# Interface substitutions in a nanobody designed against a RusA-like resolvase

The target is a RusA-like resolvase from unclassified Caudoviricetes.

Target sequence: MKHETPALWRPVEGRLVIKMPFAKTNRAWFKSVLGSRIRPDWNGETKRWEIARDHFGPLVQALAQRYGKVDVYMDFRQTERCDTRCRNARSRECTCSCLGKSHGQGVSFGWKVVSDNHTMVRTTGTIRRHIVVERDEEE

Starting nanobody, numbered sequentially: DVQLQASGGGSVQAGGSLRLSCVASQNISDFYMMGWYRQVPGSQRERVALIMSSYTFYAGSVEGRFTISRDNAKNSIYLQMNNLKPEDSAVYYCRAYGDGSYWGQGTQVTVSS

Predicted structure:
Amino acid sequence: MKHETPALWRPVEGRLVIKMPFAKTNRAWFKSVLGSRIRPDWNGETKRWEIARDHFGPLVQALAQRYGKVDVYMDFRQTERCDTRCRNARSRECTCSCLGKSHGQGVSFGWKVVSDNHTMVRTTGTIRRHIVVERDEEE
Amino acid sequence: DVQLQASGGGSVQAGGSLRLSCVASQNISDFYMMGWYRQVPGSQRERVALIMSSYTFYAGSVEGRFTISRDNAKNSIYLQMNNLKPEDSAVYYCRAYGDGSYWGQGTQVTVSS
């Protein structure tokens, strides 16, 4: 049985958007990995899950463990410079032009990143970072 | 500084059981995932079991025989290993995932025929 690679999207603002293989157990799975109090929302029109933004780090890891790897897309406003707010940030989210490299002294969530690319989205003036995170199987 | 201390290893005959423990220096609710890995000399460490909140992942070779569990009150995770086989012999390590990943010291498990 082949795994289809799930995708997780963190837009500039708002909720995380997830595309993943259909399973009737998916809602229960989200709660089992992220806690019973989360409220995953299914959007039937787009066929995507939507989840509160605060779960970004753990959700990436959970998808990688379940499916072997995950495509992660992160959108950032195109800002003119990385400033001291980003470099001194204590949160796990970054919105600055350094694309997270200077954020919070390099907090990484412990992900196994195997690919990392950037693209300018000209129509919206955003920068999209695409990373691939793999399942932790060996060190 | 995160410290993880694993214990409970030892020698046992095939078919026997052992229970490994891993105690963390901080509240384990601060980690989003924890687990057990094992290593045979000359090989890479391999995943044995992981736990996130209430969801568990197991290597195929141990599924049905090993059970990972968590006790937040004792800042500990456990690995109950039943029906042990000689191929389960290894150094077992616990690992935690938070703002990075952290390894404990290993505990030796030896299963004789």
């Amino acid at each position: 049985m082949k795994h289809e690679t799930p995708a997780l999207w963190r837009p500039v603002e708002g909720r995380l958007v997830i595309k993943m293989p259909f399973a009737k157990t998916n809602r229960a799975w989200f709660k089992s990995v992220l806690g019973s109090r989360i409220r995953p929302d299914w959007n039937g029109e787009t066929k995507r899950w939507e989840i509160a933004r605060d779960h970004f780090g753990p959700l990436v890891q959970a998808l990688a463990q379940r499916y072997g790897k995950v495509d992660v897309y992160m959108d950032f406003r195109q800002t003119e410079r990385c400033d001291t707010r980003c470099r001194n940030a204590r949160s796990r989210e970054c919105t600055c032009s350094c694309l997270g490299k200077s954020h919070g002294q390099g907090v990484s969530f412990g992900w196994k990143v195997v690919s990392d690319n950037h693209t300018m989205v000209r129509t919206t003036g955003t920068i999209r970072r695409h990373i691939v995170v793999e399942r932790d199987e060996e060190e | 500084d995160v410290q993880l201390q694993a214990s409970g290893g030892g020698s046992v005959q095939a078919g026997g059981s052992l229970r490994l423990s891993c105690v963390a220096s901080q509240n384990i609710s601060d980690f989003y995932m924890m687990g057990w890995y094992r290593q045979v000399p000359g090989s890479q460490r391999e995943r044995v079991a992981l736990i996130m909140s209430s969801y568990t992942f197991y290597a195929g070779s141990v599924e049905g025989r090993f059970t990972i569990s968590r006790d937040n009150a004792k800042n500990s995770i456990y690995l109950q290993m039943n029906n042990l086989k000689p191929e389960d012999s290894a150094v077992y390590y616990c690992r935690a995932y938070g703002d990075g990943s952290y390894w404990g010291q290993g505990t030796q498990v030896t299963v004789s025929s």

All structures described here are predictions, and every effect on binding is computed from them rather than measured.

## CDR2 and the base of CDR3

Trial 1 introduces S54Q+Y55L+R95N+Y97K, and the modelled interface deteriorates. In the starting nanobody, Ser54 and Tyr55 form main-chain hydrogen bonds with target Ser32, and Tyr55 lies against target Trp29, Ser32 and Val33. At the target's acidic tail, nanobody Arg95 forms salt bridges with Asp136 and Glu139, while nanobody Tyr97 hydrogen-bonds to Asp136. The variant cannot be placed reliably, so the loss of the ring at 55 and of the charge at 95 are only possible causes.

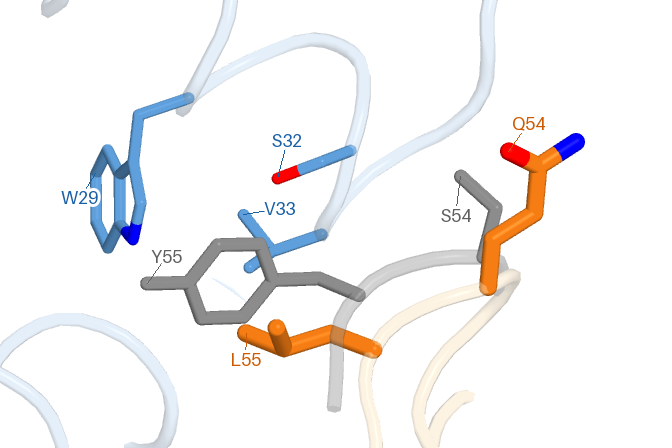
Y55L and S54Q beside target Trp29, Ser32 and Val33, with old side chains in gray, new ones in orange and target residues in blue. Throughout, dashed lines are the polar contacts of just the one model drawn; only those that persist from model to model count as bonds in the text.

In trial 2, Y97F gives a far better predicted binder. Without its hydroxyl, the ring leaves target Asp136 and settles against target Gly110, while nanobody Tyr32 gains a hydrogen bond to target Gln61 and packing against target Phe109. Giving up one polar contact may let the neighbouring loops seat more closely. This variant becomes the working design.

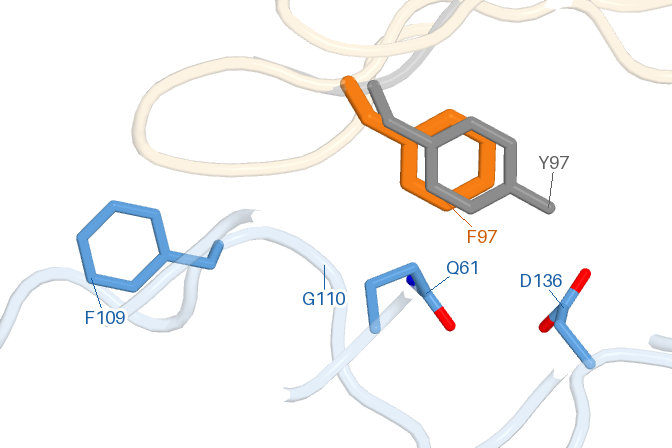
Y97F with target Gln61, Phe109, Gly110 and Asp136.

S53T, in trial 3, is predicted to impair binding severely. Serine rests against target Val33, whereas threonine only grazes the stretch from Ser32 to Gly35. Hydrogen bonds from nanobody Ser54 to the target Ser32 backbone and from nanobody Tyr37 to target Asp136 also disappear, suggesting that there is too little room here for a branched side chain.

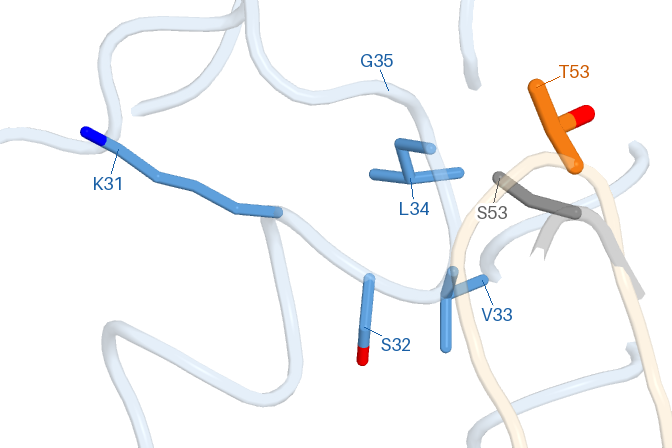
S53T beside the target segment from Lys31 to Gly35.

Trial 4 tests Y55I, a much poorer predicted binder. Isoleucine still touches target Ser32 and Val33 but loses the contact with Trp29 and the main-chain bond to Ser32. Nanobody Tyr32 also loses its hydrogen bond to target Gln61. Hydrophobicity alone seems insufficient at 55, where the longer, flat tyrosine covers more of the helix.

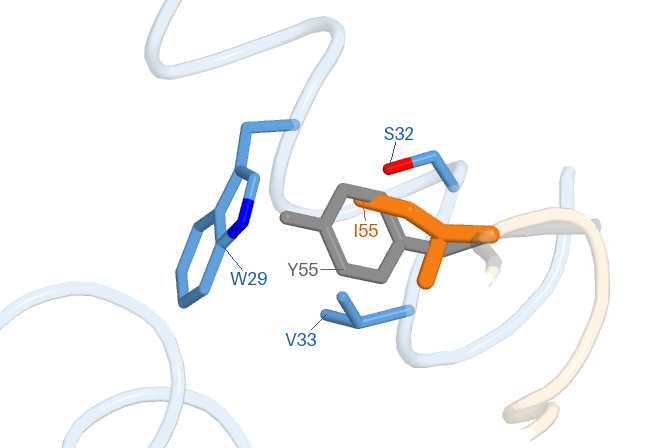
Y55I with target Trp29, Ser32 and Val33.

## CDR1 and the neighbouring loops

With Y32E+R95N+G98K+D99W in trial 5, the modelled interface deteriorates sharply. In the working design, Tyr32 links target Pro58 and Gln61 to Phe109, and Arg95 pairs with target Asp136. Nanobody Gly98 brushes target Phe109, while Asp99 touches target Val107 and forms main-chain bonds with Ser108 and Phe109. No dependable arrangement emerges for the variant, and the effects of its four substitutions cannot be separated.

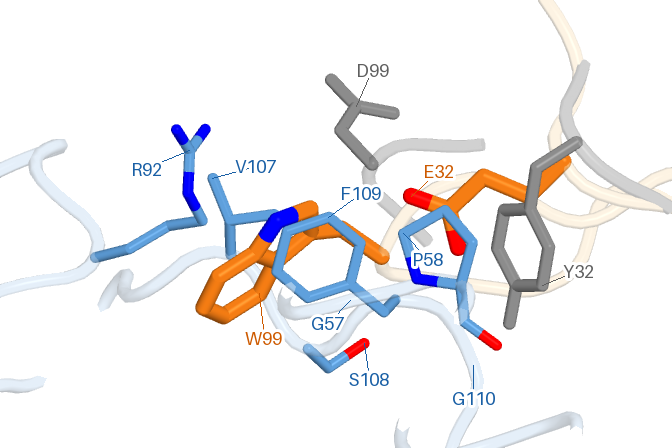
D99W and Y32E, laid onto the earlier design's pose, with target Pro58, Arg92 and Val107 to Gly110.

Trial 6 combines S53V+F57H+R95S+G98D and yields a far poorer predicted binder, whose position on the target is uncertain. Valine brings branching next to target Val33, as threonine does in trial 3, and serine at 95 cannot form the salt bridge to target Asp136. Either could be costly. The original Phe57 and Gly98 touch the target only lightly, although their replacements may also contribute.

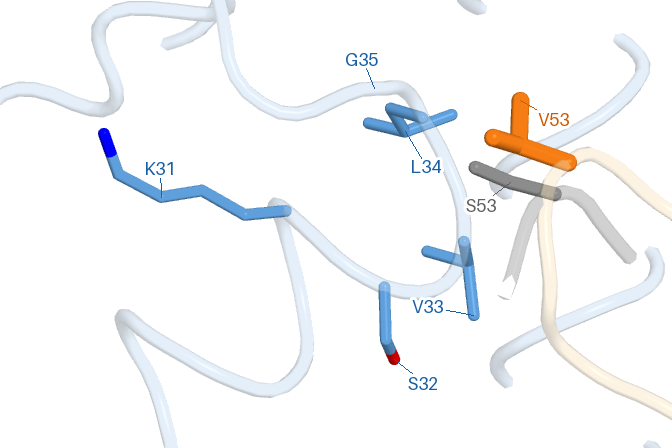
S53V beside the target segment from Lys31 to Gly35.

In trial 7, Y32F is predicted to impair binding greatly. The nanobody's tyrosine packs against target Pro58, Gln61 and Phe109 and hydrogen-bonds to both Gln61 and the Phe109 backbone. Phenylalanine lacks only the hydroxyl, yet the complex is no longer well defined. The hydroxyl therefore appears to help secure the ring between the target's helix and loop.

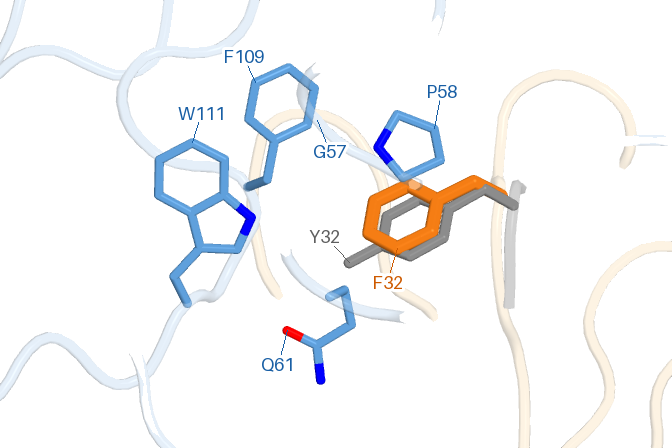
Y32F with target Pro58, Gln61, Phe109 and Trp111.

Trial 8 makes Y32W, and the modelled interface again deteriorates severely, leaving no trustworthy placement. Tryptophan is aromatic and can donate a hydrogen bond, but its bulk and differently positioned donor probably cannot reproduce tyrosine's fit between target Gln61 and Phe109.

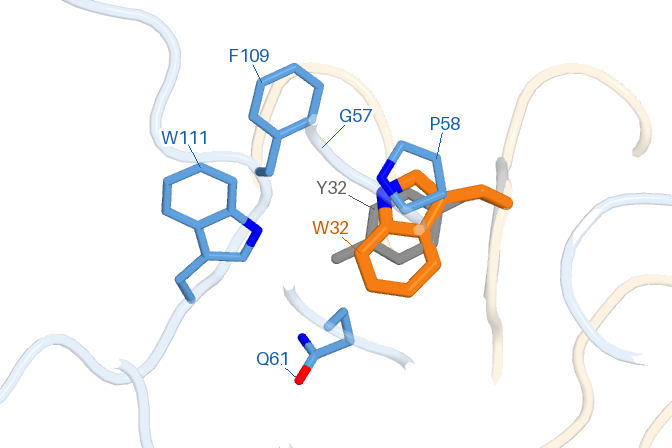
Y32W, laid onto the earlier design's pose, with target Pro58, Gln61, Phe109 and Trp111.

## Around target Gln65 and Phe109

F57S, in trial 9, is predicted to improve binding. Phenylalanine only skims target Gln65, and serine makes no consistent contact with the target, so the contacts do not explain the gain. A small polar residue may simply suit this peripheral site better than a little-used ring. F57S joins Y97F in the working design.

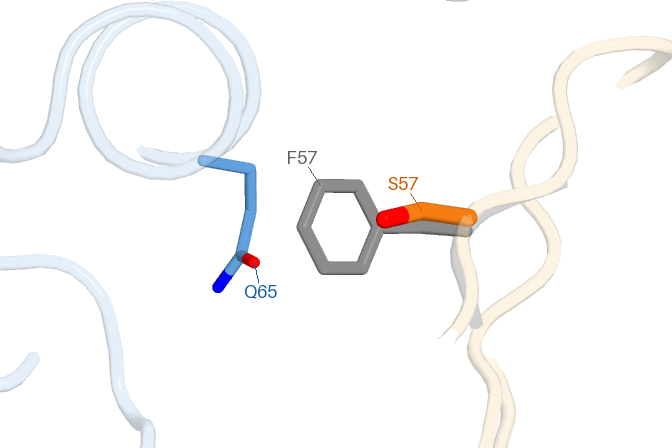
F57S beside target Gln65.

Trial 10 introduces G98S and leaves predicted binding essentially unchanged. Like glycine, serine makes only glancing contact with target Phe109. A salt bridge appears between nanobody Arg47 and target Glu137 without evident net benefit, and the working design keeps Gly98.

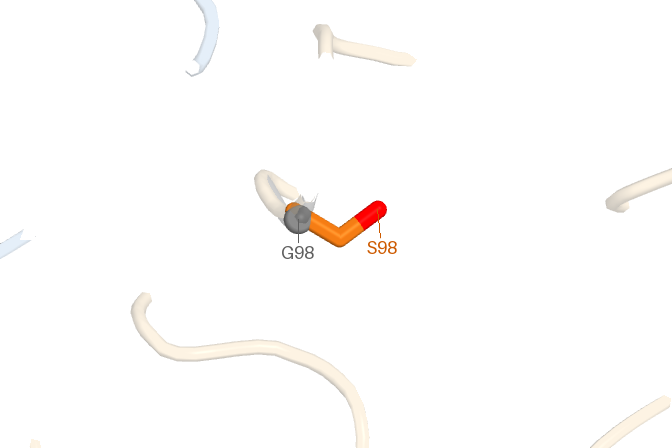
G98S, with no target residue close enough to be drawn.

In trial 11, Y32M produces a much poorer predicted binder with no reliable orientation. Methionine offers a flexible, nonpolar surface, but presumably cannot stand in for the ring and hydroxyl with which tyrosine engages target Pro58, Gln61 and Phe109.

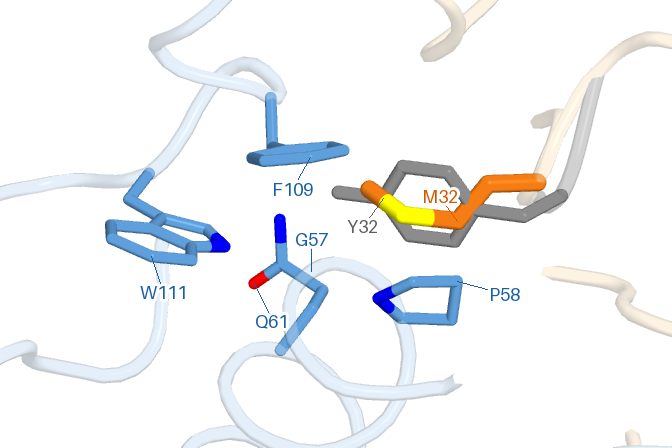
Y32M, laid onto the earlier design's pose, with target Pro58, Gln61, Phe109 and Trp111.

Trial 12 applies L50V+M52L+D99E+G100R, and the modelled interface improves. In CDR2, Val50 keeps the contact with target Gln65, while Leu52 retains target Val33 and Ala62 but gives up Pro58. In CDR3, Glu99 preserves the main-chain bonds to target Ser108 and Phe109 and packs against Val107, a contact that Asp99 no longer makes at this stage. Nanobody Arg100, like the glycine it replaces, only grazes target Ser108 to Gly110.

Elsewhere, nanobody Met33 gains contact with target Gln65, and nanobody Arg47 packs against target Arg135 and forms a salt bridge with Glu137. That bridge also appears in trial 10, so the benefit may owe more to the added packing, though no single substitution can be credited. All four enter the working design.

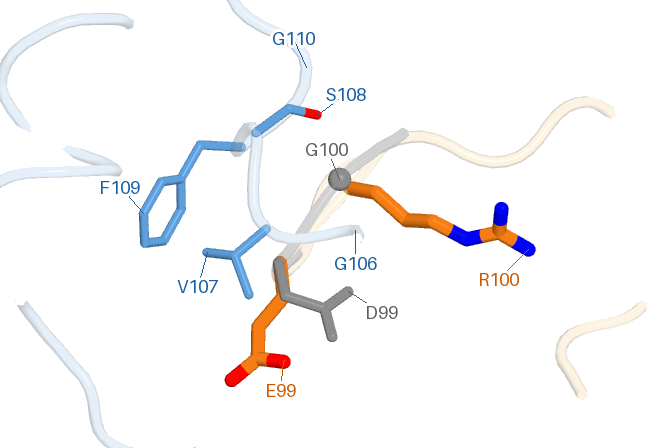
D99E and G100R beside the target loop from Gly106 to Gly110.

## CDR1 and CDR2 against the target helices

Y55S, in trial 13, is predicted to impair binding severely. Serine is too short to reproduce tyrosine's coverage of target Trp29, Ser32 and Val33, and the variant finds no dependable position. Together with Y55I, this suggests that the site needs a broad side chain.

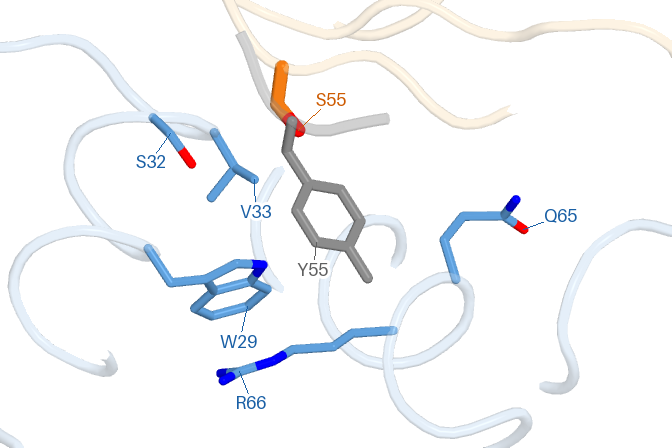
Y55S with target Trp29, Ser32, Val33, Gln65 and Arg66.

Trial 14 tests Y32N, which is a far poorer predicted binder. Asparagine rests against target Gly57 and Pro58 but loses the packing and hydrogen bonds with Gln61 and Phe109. Nanobody Tyr37 trades its hold on target Asp136 for a bond to that residue's backbone, and nanobody Arg95 stops packing against target Glu139. New contacts from Ser54 to the target Ser32 backbone and from Phe97 to target Gln61 do not compensate. Polarity without tyrosine's reach appears inadequate.

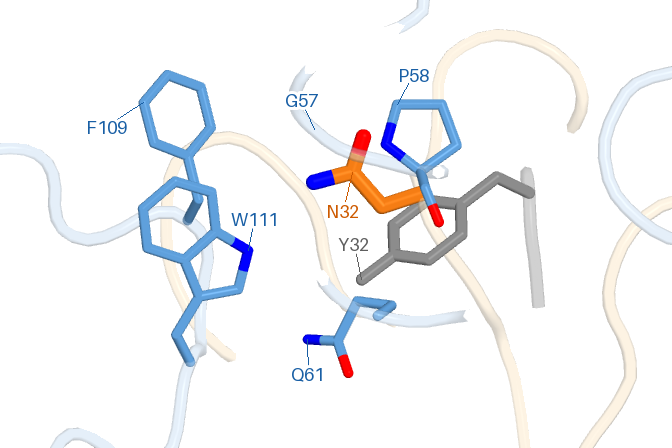
Y32N with target Gly57, Pro58, Gln61 and Phe109.

With Y55W+F97L+E99V+S101Q in trial 15, the modelled interface deteriorates. Trp55 keeps tyrosine's contacts and extends to target Gln65 and Arg66. Leu97 moves from target Gly110 to Gln61, Gln101 closes on Gly110, and nanobody Ser54 and Arg95 gain hydrogen bonds to the target backbone. However, Val99 loses the main-chain bonds to target Ser108 and Phe109, nanobody Tyr32 loses its Gln61 bond and Phe109 packing, and nanobody Arg45 loses its main-chain bond to target Glu139. These losses plausibly outweigh the gains, and the effect of Y55W alone remains unknown.

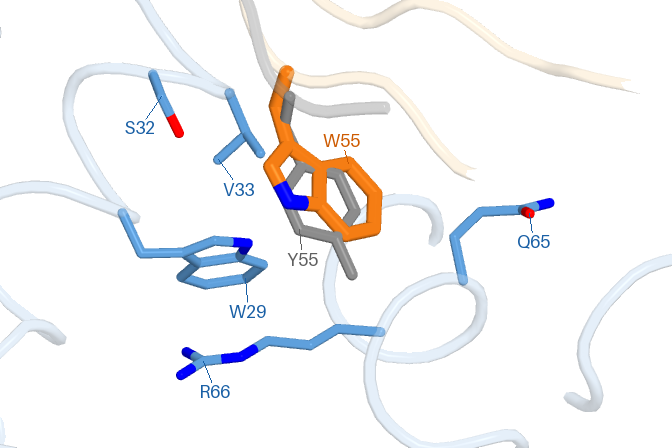
Y55W with target Trp29, Ser32, Val33, Gln65 and Arg66.

In trial 16, Y32W+S53M+Y55S+F97G gives a much poorer predicted binder that cannot be positioned with confidence. Y32W and Y55S are each damaging alone in earlier trials, which may be explanation enough. In addition, Met53 adds bulk where serine meets target Val33, and Gly97 removes the ring that lies against target Gly110.

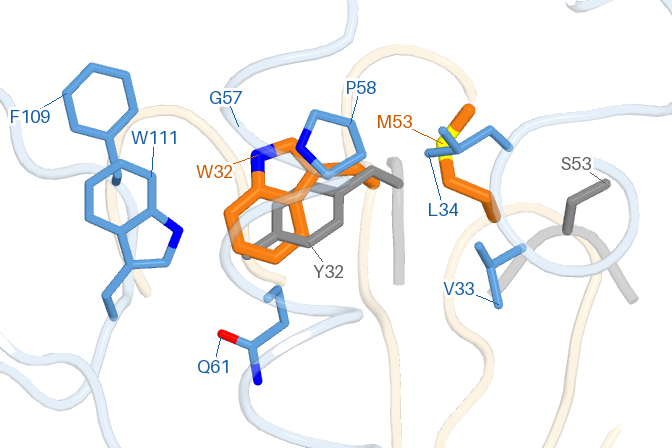
Y32W and S53M with target Val33, Leu34, Pro58, Gln61 and Phe109.

S54T, in trial 17, makes no appreciable difference to predicted binding. Both residues bond to target Ser32 through the main chain, which probably explains why an extra methyl group is tolerated here but not at 53. The working design keeps Ser54.

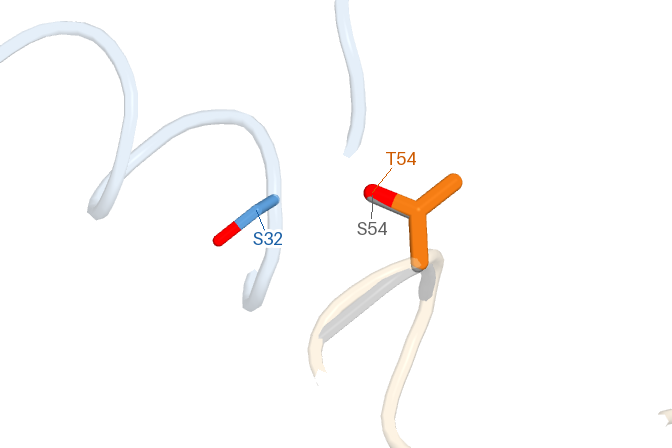
S54T beside target Ser32.

## The interface as a whole

The best design carries L50V+M52L+F57S+Y97F+D99E+G100R. It is a far better predicted binder than the starting nanobody, and its interface is modelled with confidence.

Final sequence: DVQLQASGGGSVQAGGSLRLSCVASQNISDFYMMGWYRQVPGSQRERVAVILSSYTSYAGSVEGRFTISRDNAKNSIYLQMNNLKPEDSAVYYCRAFGERSYWGQGTQVTVSS

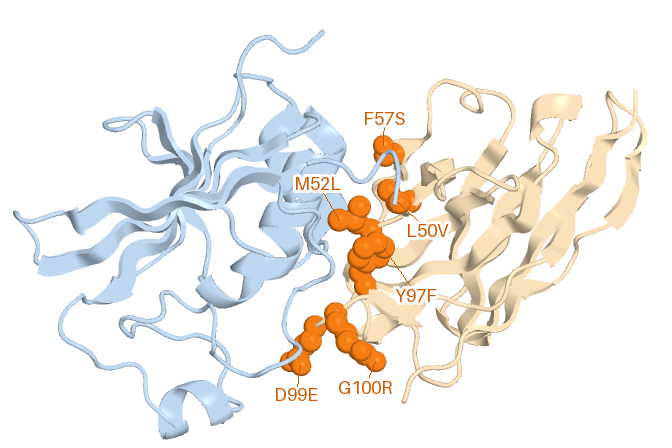
The whole final complex, with the target in pale blue, the nanobody in pale orange and side chains that differ from the start as orange spheres.

The predictions favor a nanobody that engages the target's helices, its Val107 to Gly110 loop and its acidic tail together. The clearest requirement is tyrosine at 32, which links target Pro58 and Gln61 to Phe109; phenylalanine, tryptophan, methionine and asparagine all fall far short. Around target Trp29 and Val33, the favored arrangement has an aromatic ring at 55, a small serine at 53 and a hydrophobic residue at 52. Phenylalanine is preferred to tyrosine at 97, against target Gly110, and serine to phenylalanine at the peripheral position 57.

The favored design also pairs the backbone of residue 99 with target Ser108 and Phe109. It meets the acidic tail with Arg47 and Arg95, supported by its own Tyr37, Gln44, Arg45 and Trp103, although none of these is tested alone. Conservative changes at nanobody positions 54 and 98 are tolerated. The predictions argue against replacing Tyr32, adding a branch at 53 or removing the ring at 55, and, more tentatively, against losing the positive charge at 95 or disturbing the backbone pairing at 99.